User: The target is a DUF6273 domain-containing protein from Eubacteriales: MKKEITTTTAPAIEAGAKFTFGGIDWIALEVAPDYVLSLAADVIEQRAFDTKEKNDFASSSLRAYLNGEFLKRLVKAGAPEAAFIPLNIDLTSDDGLKDYGTDTAKIGLISCEQYRRFRSIIPNASDWWWTCTPYSTERNGYARIVRYVSTDGTLLSNYAYHGSSGVRPLCCLKSEILVSAYDEEAKKRSDALDMMKHLAAAFDVKPEEVFSEGRE

The starting binder is a nanobody, numbered sequentially rather than by an antibody scheme: EVQLVESGGGLVQPGGSLRLSCAASGFSILDFDVAWFRQAPGKEREGVSGIDPYKGDAYYADSVKGRFTISSDNAKNTVYLQMNSLRPEDTAVYYCARMLDFLPNRLSEAGYGYWGKGTLVTVSS

Where do they meet?

Model: The site spans the target's strand residues I145, Y148 and L156 to Y159, with loop residues including E53, W128, Y135, Y142, R144 and Y161 to S164. Binder CDR1 lies by target H162, CDR2 by Y161 and CDR3 along S157. Every structure and outcome here is computed, with nothing measured. Each round's substitutions are made on the reference, the best binder so far.

User: True or false: compared with the starting design, D31E+F32V+D52Y changes predicted binding very little.

Model: False; predicted binding improves greatly, and this becomes the reference. In CDR2, D52 hydrogen-bonded to target Y161, whereas Y52 hydrogen-bonds to target E53 and rests against E53 and Y159. In CDR1, E31 keeps bonds to target H162 and G163 but drops those to N158 and S164. The smaller V32 trades target W128 and N158 for H162. The tyrosine's reach plausibly helps, though no substitution is isolated.

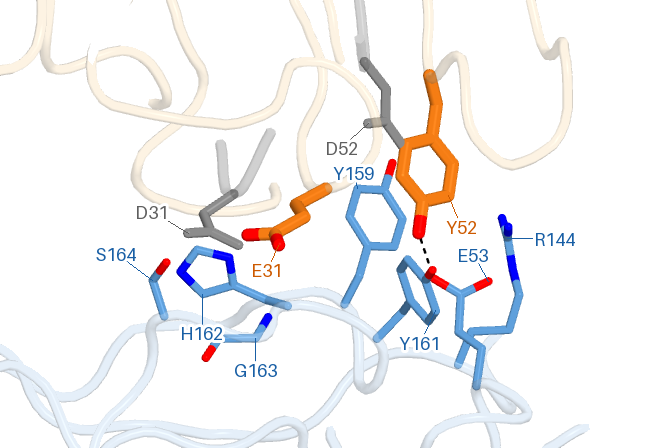
D31E and D52Y near target E53, Y159 and H162, with old side chains gray, new ones orange and target residues blue. In every panel, a dashed line is a polar contact in that particular model; the text follows the consensus of the predictions, so the two can differ.

User: Might the Y52Q+R106G variant be expected to bind more poorly?

Model: Yes, much poorer binding is expected. Q52 only grazes target Y159 and loses the tyrosine's bond to E53, while glycine in CDR3 removes R106's hydrogen bond to Y159. Binder K55 also loses its salt bridge to target E53. Weakening two holds on Y159 at once probably matters.

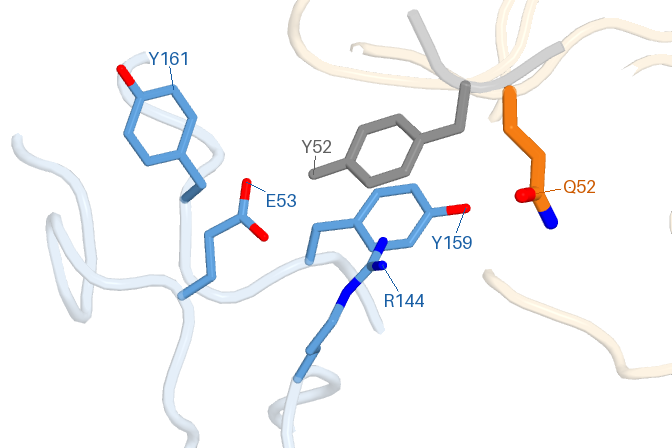
Y52Q with target E53, R144, Y159 and Y161.

User: Compare Y54S+D57Y with the reference: which is predicted to bind more tightly?

Model: The reference is. In CDR2, Y54 lies against target E53 and Y161, but the short serine scarcely reaches Y161. D57 only brushed target R144, and Y57 finds no lasting partner. Losing the ring at 54 is the likelier cause.

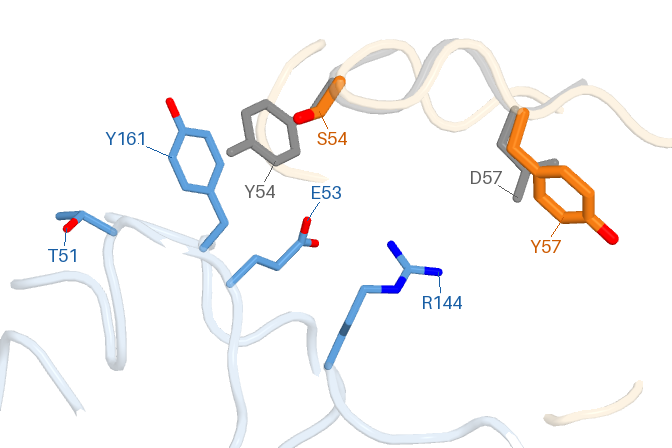
Y54S and D57Y near target E53, R144 and Y161.

User: Does D33N+Y52R+D101E cost us anything in predicted binding?

Model: Yes, a great deal is lost, and the variant has no reliable modelled placement. In the reference, CDR1's D33 hydrogen-bonds to target Y159, Y52 engages E53 and Y159, and CDR3's D101 bonds to the S157 backbone. Removing a charge, replacing a ring or lengthening an acid could each disturb that fit.

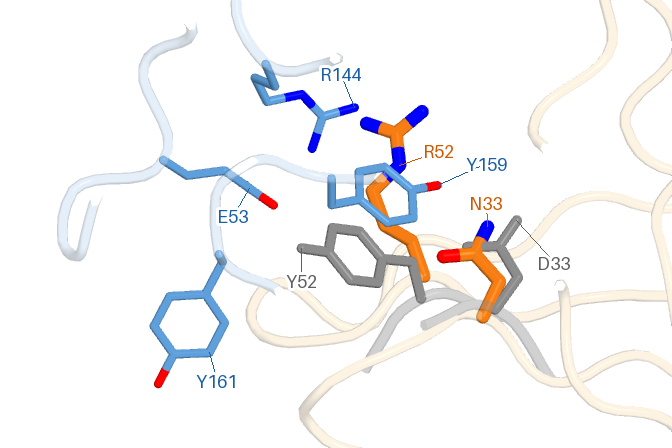
Y52R and D33N overlaid on the reference pose, near target E53 and Y159.

User: Is D33T+L100F+Y114I predicted to be worse at binding than the reference?

Model: Yes, far worse, with no dependable pose. Threonine replaces the D33 carboxylate that bonds to target Y159. In CDR3, L100 sits against target W128 and Y114 only skims it. The contacts cannot show which substitution is responsible.

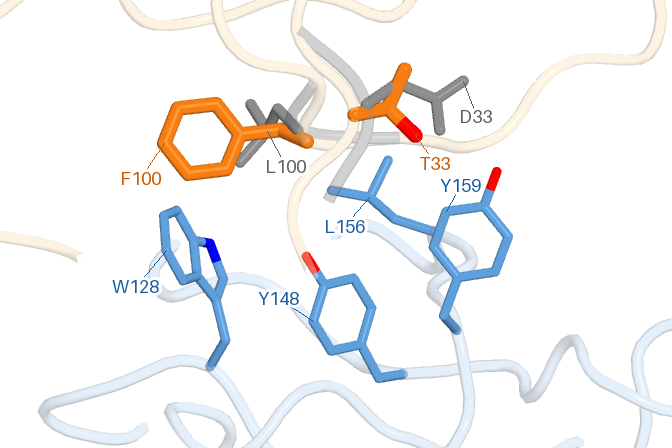
L100F and D33T overlaid on the reference pose, near target W128, L156 and Y159.

User: True or false: Y54H+L100F makes very little difference to predicted binding.

Model: False; predicted binding improves, and both substitutions carry forward. F100 keeps leucine's contact with target W128 and its backbone bond to Y148, and also reaches L156, perhaps filling this hydrophobic patch better. H54 gives up target E53 but keeps a ring against Y161. Credit cannot be divided, but the previous round's loss now points toward D33T or Y114I.

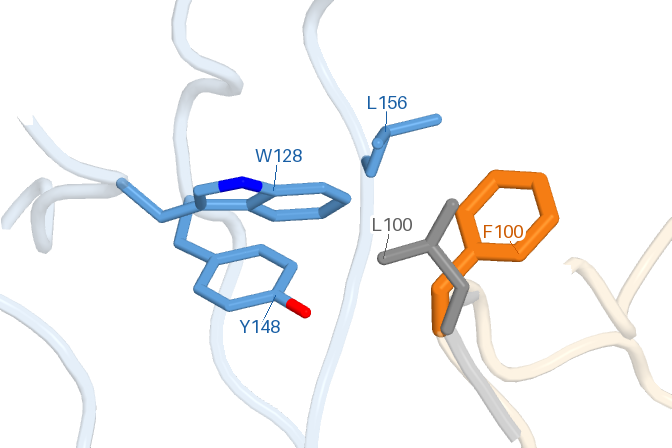
L100F with target W128, Y148 and L156.

User: Might E31D+K55Y be expected to weaken binding?

Model: Yes, weaker binding is expected. In this reference, E31 hydrogen-bonds to target H162, S164 and the G163 backbone; aspartate, one carbon shorter, merely rests on H162. In CDR2, Y55 still touches target R144 but cannot replace lysine's salt bridge to E53. Either loss could contribute.

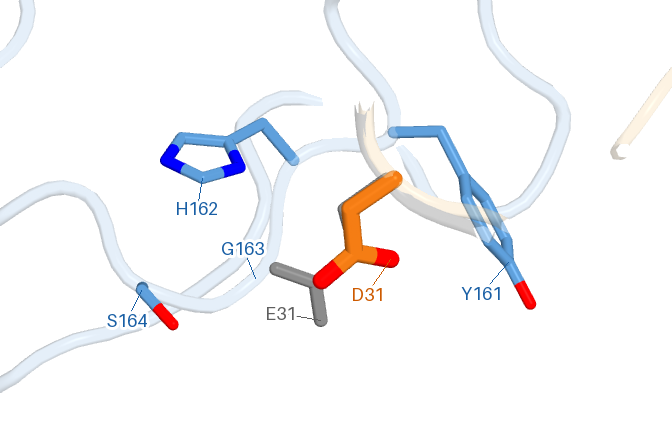
E31D beside target Y161, H162, G163 and S164.

User: Which is modelled to bind more tightly, F100H+Y114K or the reference?

Model: Neither; they look equivalent, so the reference stays. H100 retains the contact with target W128 and the backbone bond to Y148, though it misses L156. K114 makes no steady contact where tyrosine made little. Position 100 seems to accept a more polar ring, so touching L156 may not be essential.

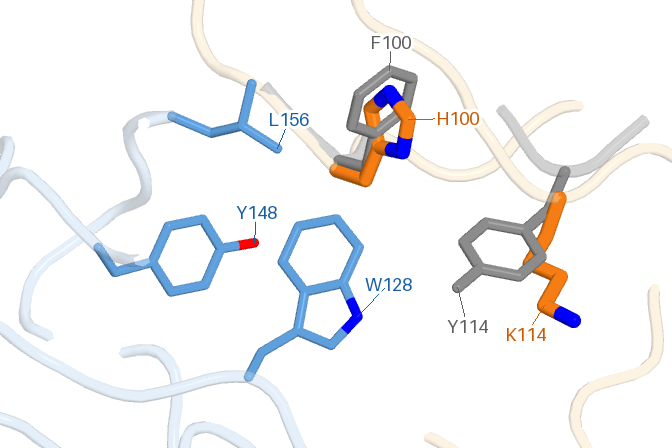
F100H and Y114K near target W128, Y148 and L156.

User: Does K55R+N105D cost any predicted binding?

Model: No, it gains predicted binding and becomes the reference. Like lysine, R55 forms a salt bridge with target E53 and lies against R144 despite their shared positive charge. CDR3 position 105 has no steady target contact before or after. Arginine's flat, spread-out charge might suit this spot, but the contacts do not explain the gain.

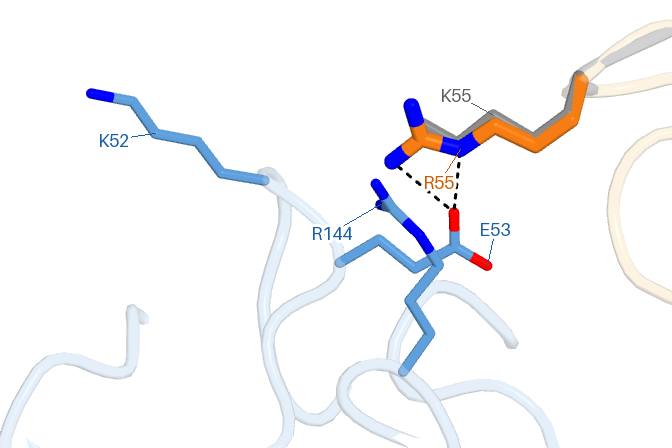
K55R with target K52, E53 and R144.

User: Is E31Q+F100L+P104F a worse binder than the reference in the predictions?

Model: Yes, much worse. Q31 stays against target H162 and G163 but loses glutamate's hydrogen bonds to both. L100 lets go of target L156. In CDR3, P104 rests on target Y135, while F104 finds no stable partner. Since H100 also missed L156 without evident harm, I suspect the lost acid or the loss of proline's rigidity.

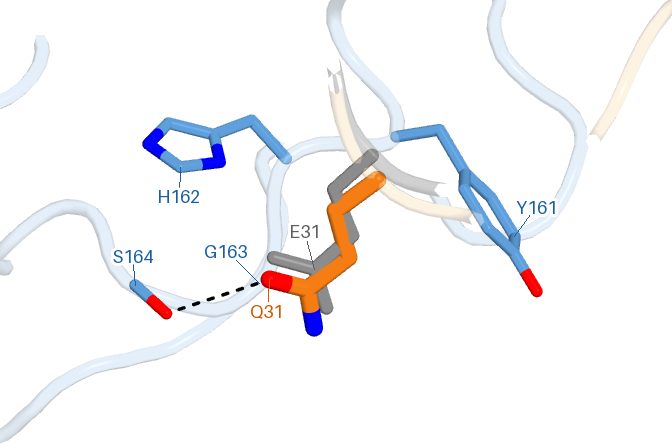
E31Q beside target Y161, H162, G163 and S164.

User: True or false: Y52T+R55E leaves predicted binding about the same.

Model: False; predicted binding deteriorates sharply. T52 loses target E53 and hardly meets Y159. Reversing the charge at 55 swaps a salt bridge with target E53 for one with R144, and binder F102 slips off target Y159. The new charge pair apparently cannot make up for these losses.

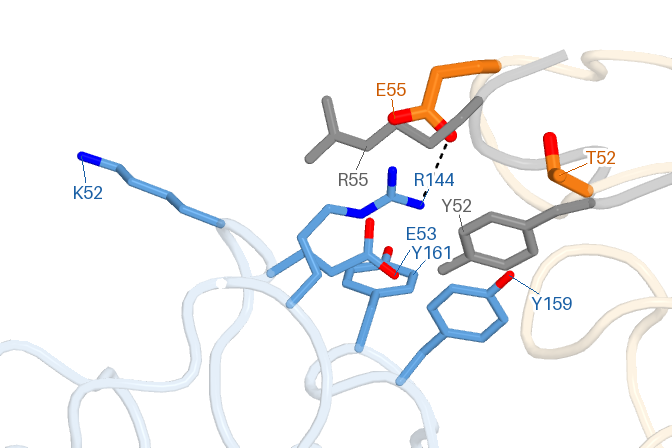
R55E and Y52T near target E53, R144 and Y159.

User: Might H54E+D101P be expected to bind less well?

Model: Yes, far poorer binding is expected, and no convincing pose emerges. Glutamate replaces the H54 ring on target Y161 and may repel nearby E53. D101 contacts target L156 and bonds to the S157 backbone; proline has no polar side chain and could distort CDR3. Both explanations remain inferences.

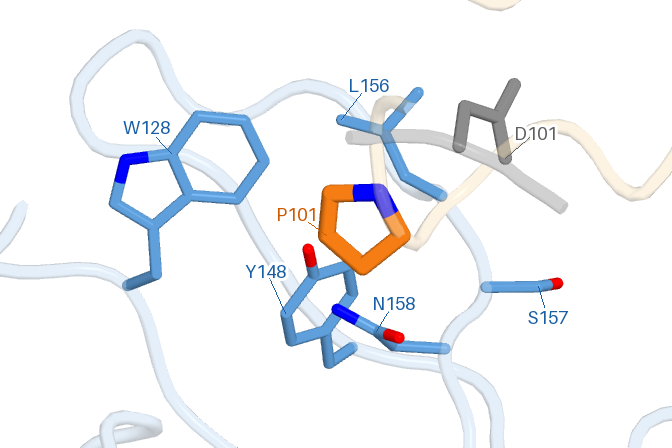
D101P overlaid on the reference pose, near target L156, S157 and N158.

User: Between E31L+Y52Q+R98L and the reference, which has the tighter predicted binding?

Model: The reference, by a wide margin; the variant cannot be placed with confidence. Leucine cannot make E31's side-chain hydrogen bonds at target H162 and G163, and glutamine again removes the Y52 ring from Y159. CDR3's R98 only grazes target H162, though it might support the loop's shape.

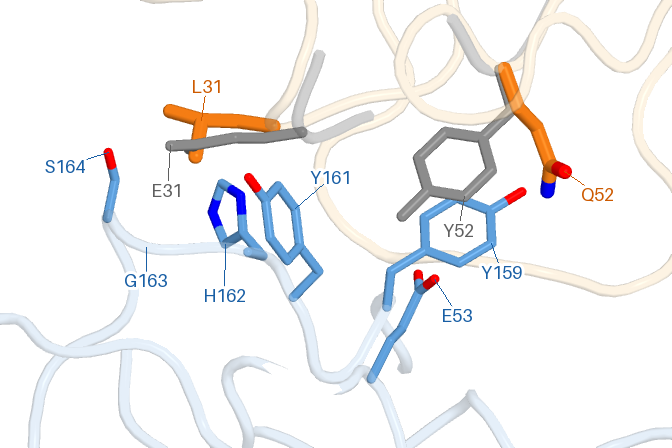
E31L and Y52Q overlaid on the reference pose, near target E53, Y159 and H162.

User: Is there a predicted cost to E31D+D33E+Y52D?

Model: Yes, a large one. D31 makes only glancing contact with target Y161 to G163. E33 keeps the hydrogen bond to target Y159 but no longer nestles against it. D52 abandons target E53 and Y159 for a salt bridge with R144. Side-chain length and shape seem to matter even when charge is preserved.

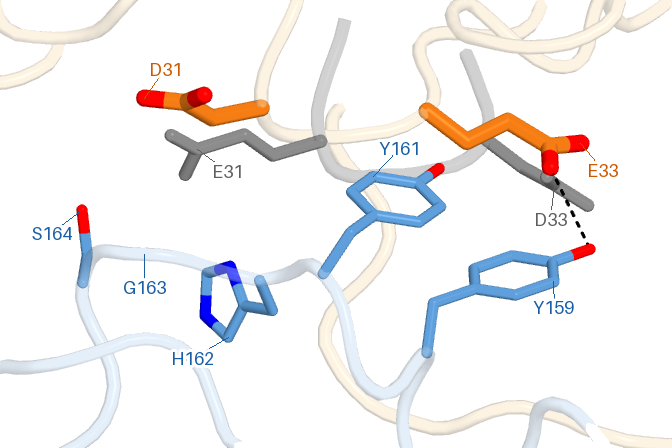
E31D and D33E near target Y159, Y161, H162 and G163.

User: Is V32A+D33Y predicted to bind worse than the reference?

Model: Yes, far worse, and its position on the target is uncertain. V32 only lightly touches target N158, Y159 and H162, whereas D33 both bonds to and presses against Y159. Tyrosine may be too bulky there, although alanine could also loosen CDR1.

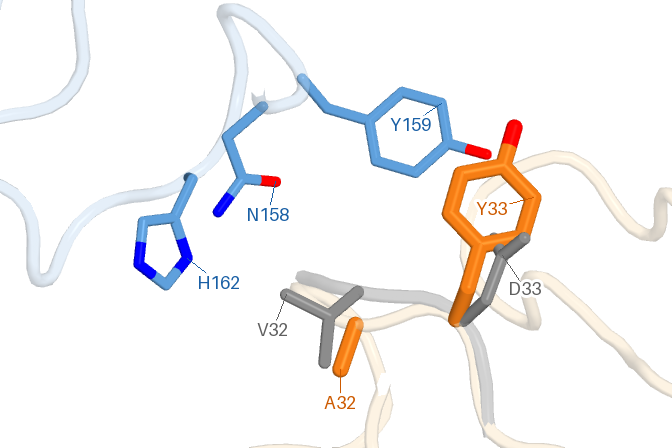
D33Y and V32A overlaid on the reference pose, near target N158, Y159 and H162.

User: True or false: R55V+R98E barely alters predicted binding.

Model: False; predicted binding falls steeply, with no trustworthy pose. Valine cannot form R55's salt bridge to target E53. Glutamate reverses the charge of R98, which has little direct contact with target H162, so any harm there may act through the binder's own structure.

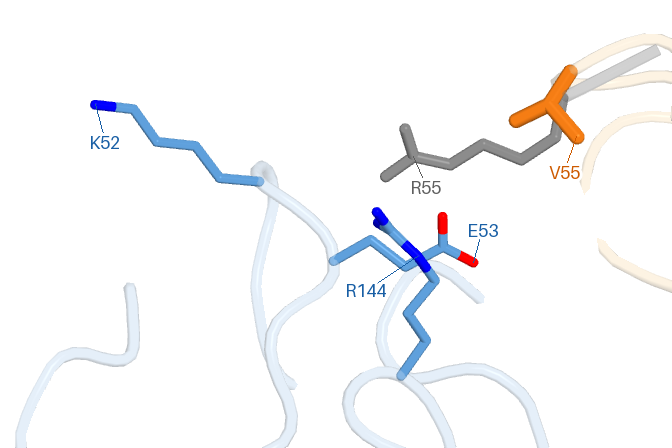
R55V overlaid on the reference pose, near target K52, E53 and R144.

User: Which design is best overall?

Model: The round nine reference, carrying D31E+F32V+D52Y+Y54H+K55R+L100F+N105D. It is predicted to bind far better than the start, with a confidently modelled interface: EVQLVESGGGLVQPGGSLRLSCAASGFSILEVDVAWFRQAPGKEREGVSGIYPHRGDAYYADSVKGRFTISSDNAKNTVYLQMNSLRPEDTAVYYCARMFDFLPDRLSEAGYGYWGKGTLVTVSS

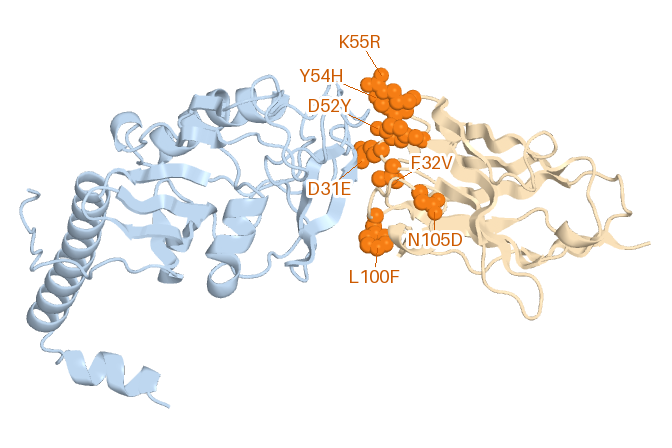
The final complex, target pale blue and binder pale orange, with side chains that differ from the start as orange spheres.

User: What does this target want from a binder?

Model: The predictions favor surrounding target Y159 with binder D33, Y52, M99, F102 and R106. Position 52 seems to want tyrosine, which also bonds to target E53, and 33 a short acid. They favor glutamate at 31 to reach target H162 and G163, a ring at 54 against Y161, and a positive side chain at 55 to pair with E53.

In CDR3, they favor phenylalanine or histidine at 100 against target W128, D101 beside S157, and P104 on Y135. Binder F102, never substituted, bonds backbone to backbone with target S157 and touches Y142 and I145.

They disfavor shortening or neutralizing the binder's E31, replacing D33, Y52 or D101, and removing the positive charge at 55 or 98. Acids at 52 or 55 can pair with target R144, yet those variants have much weaker predicted binding. Every round combines substitutions, so each single-position preference remains an inference.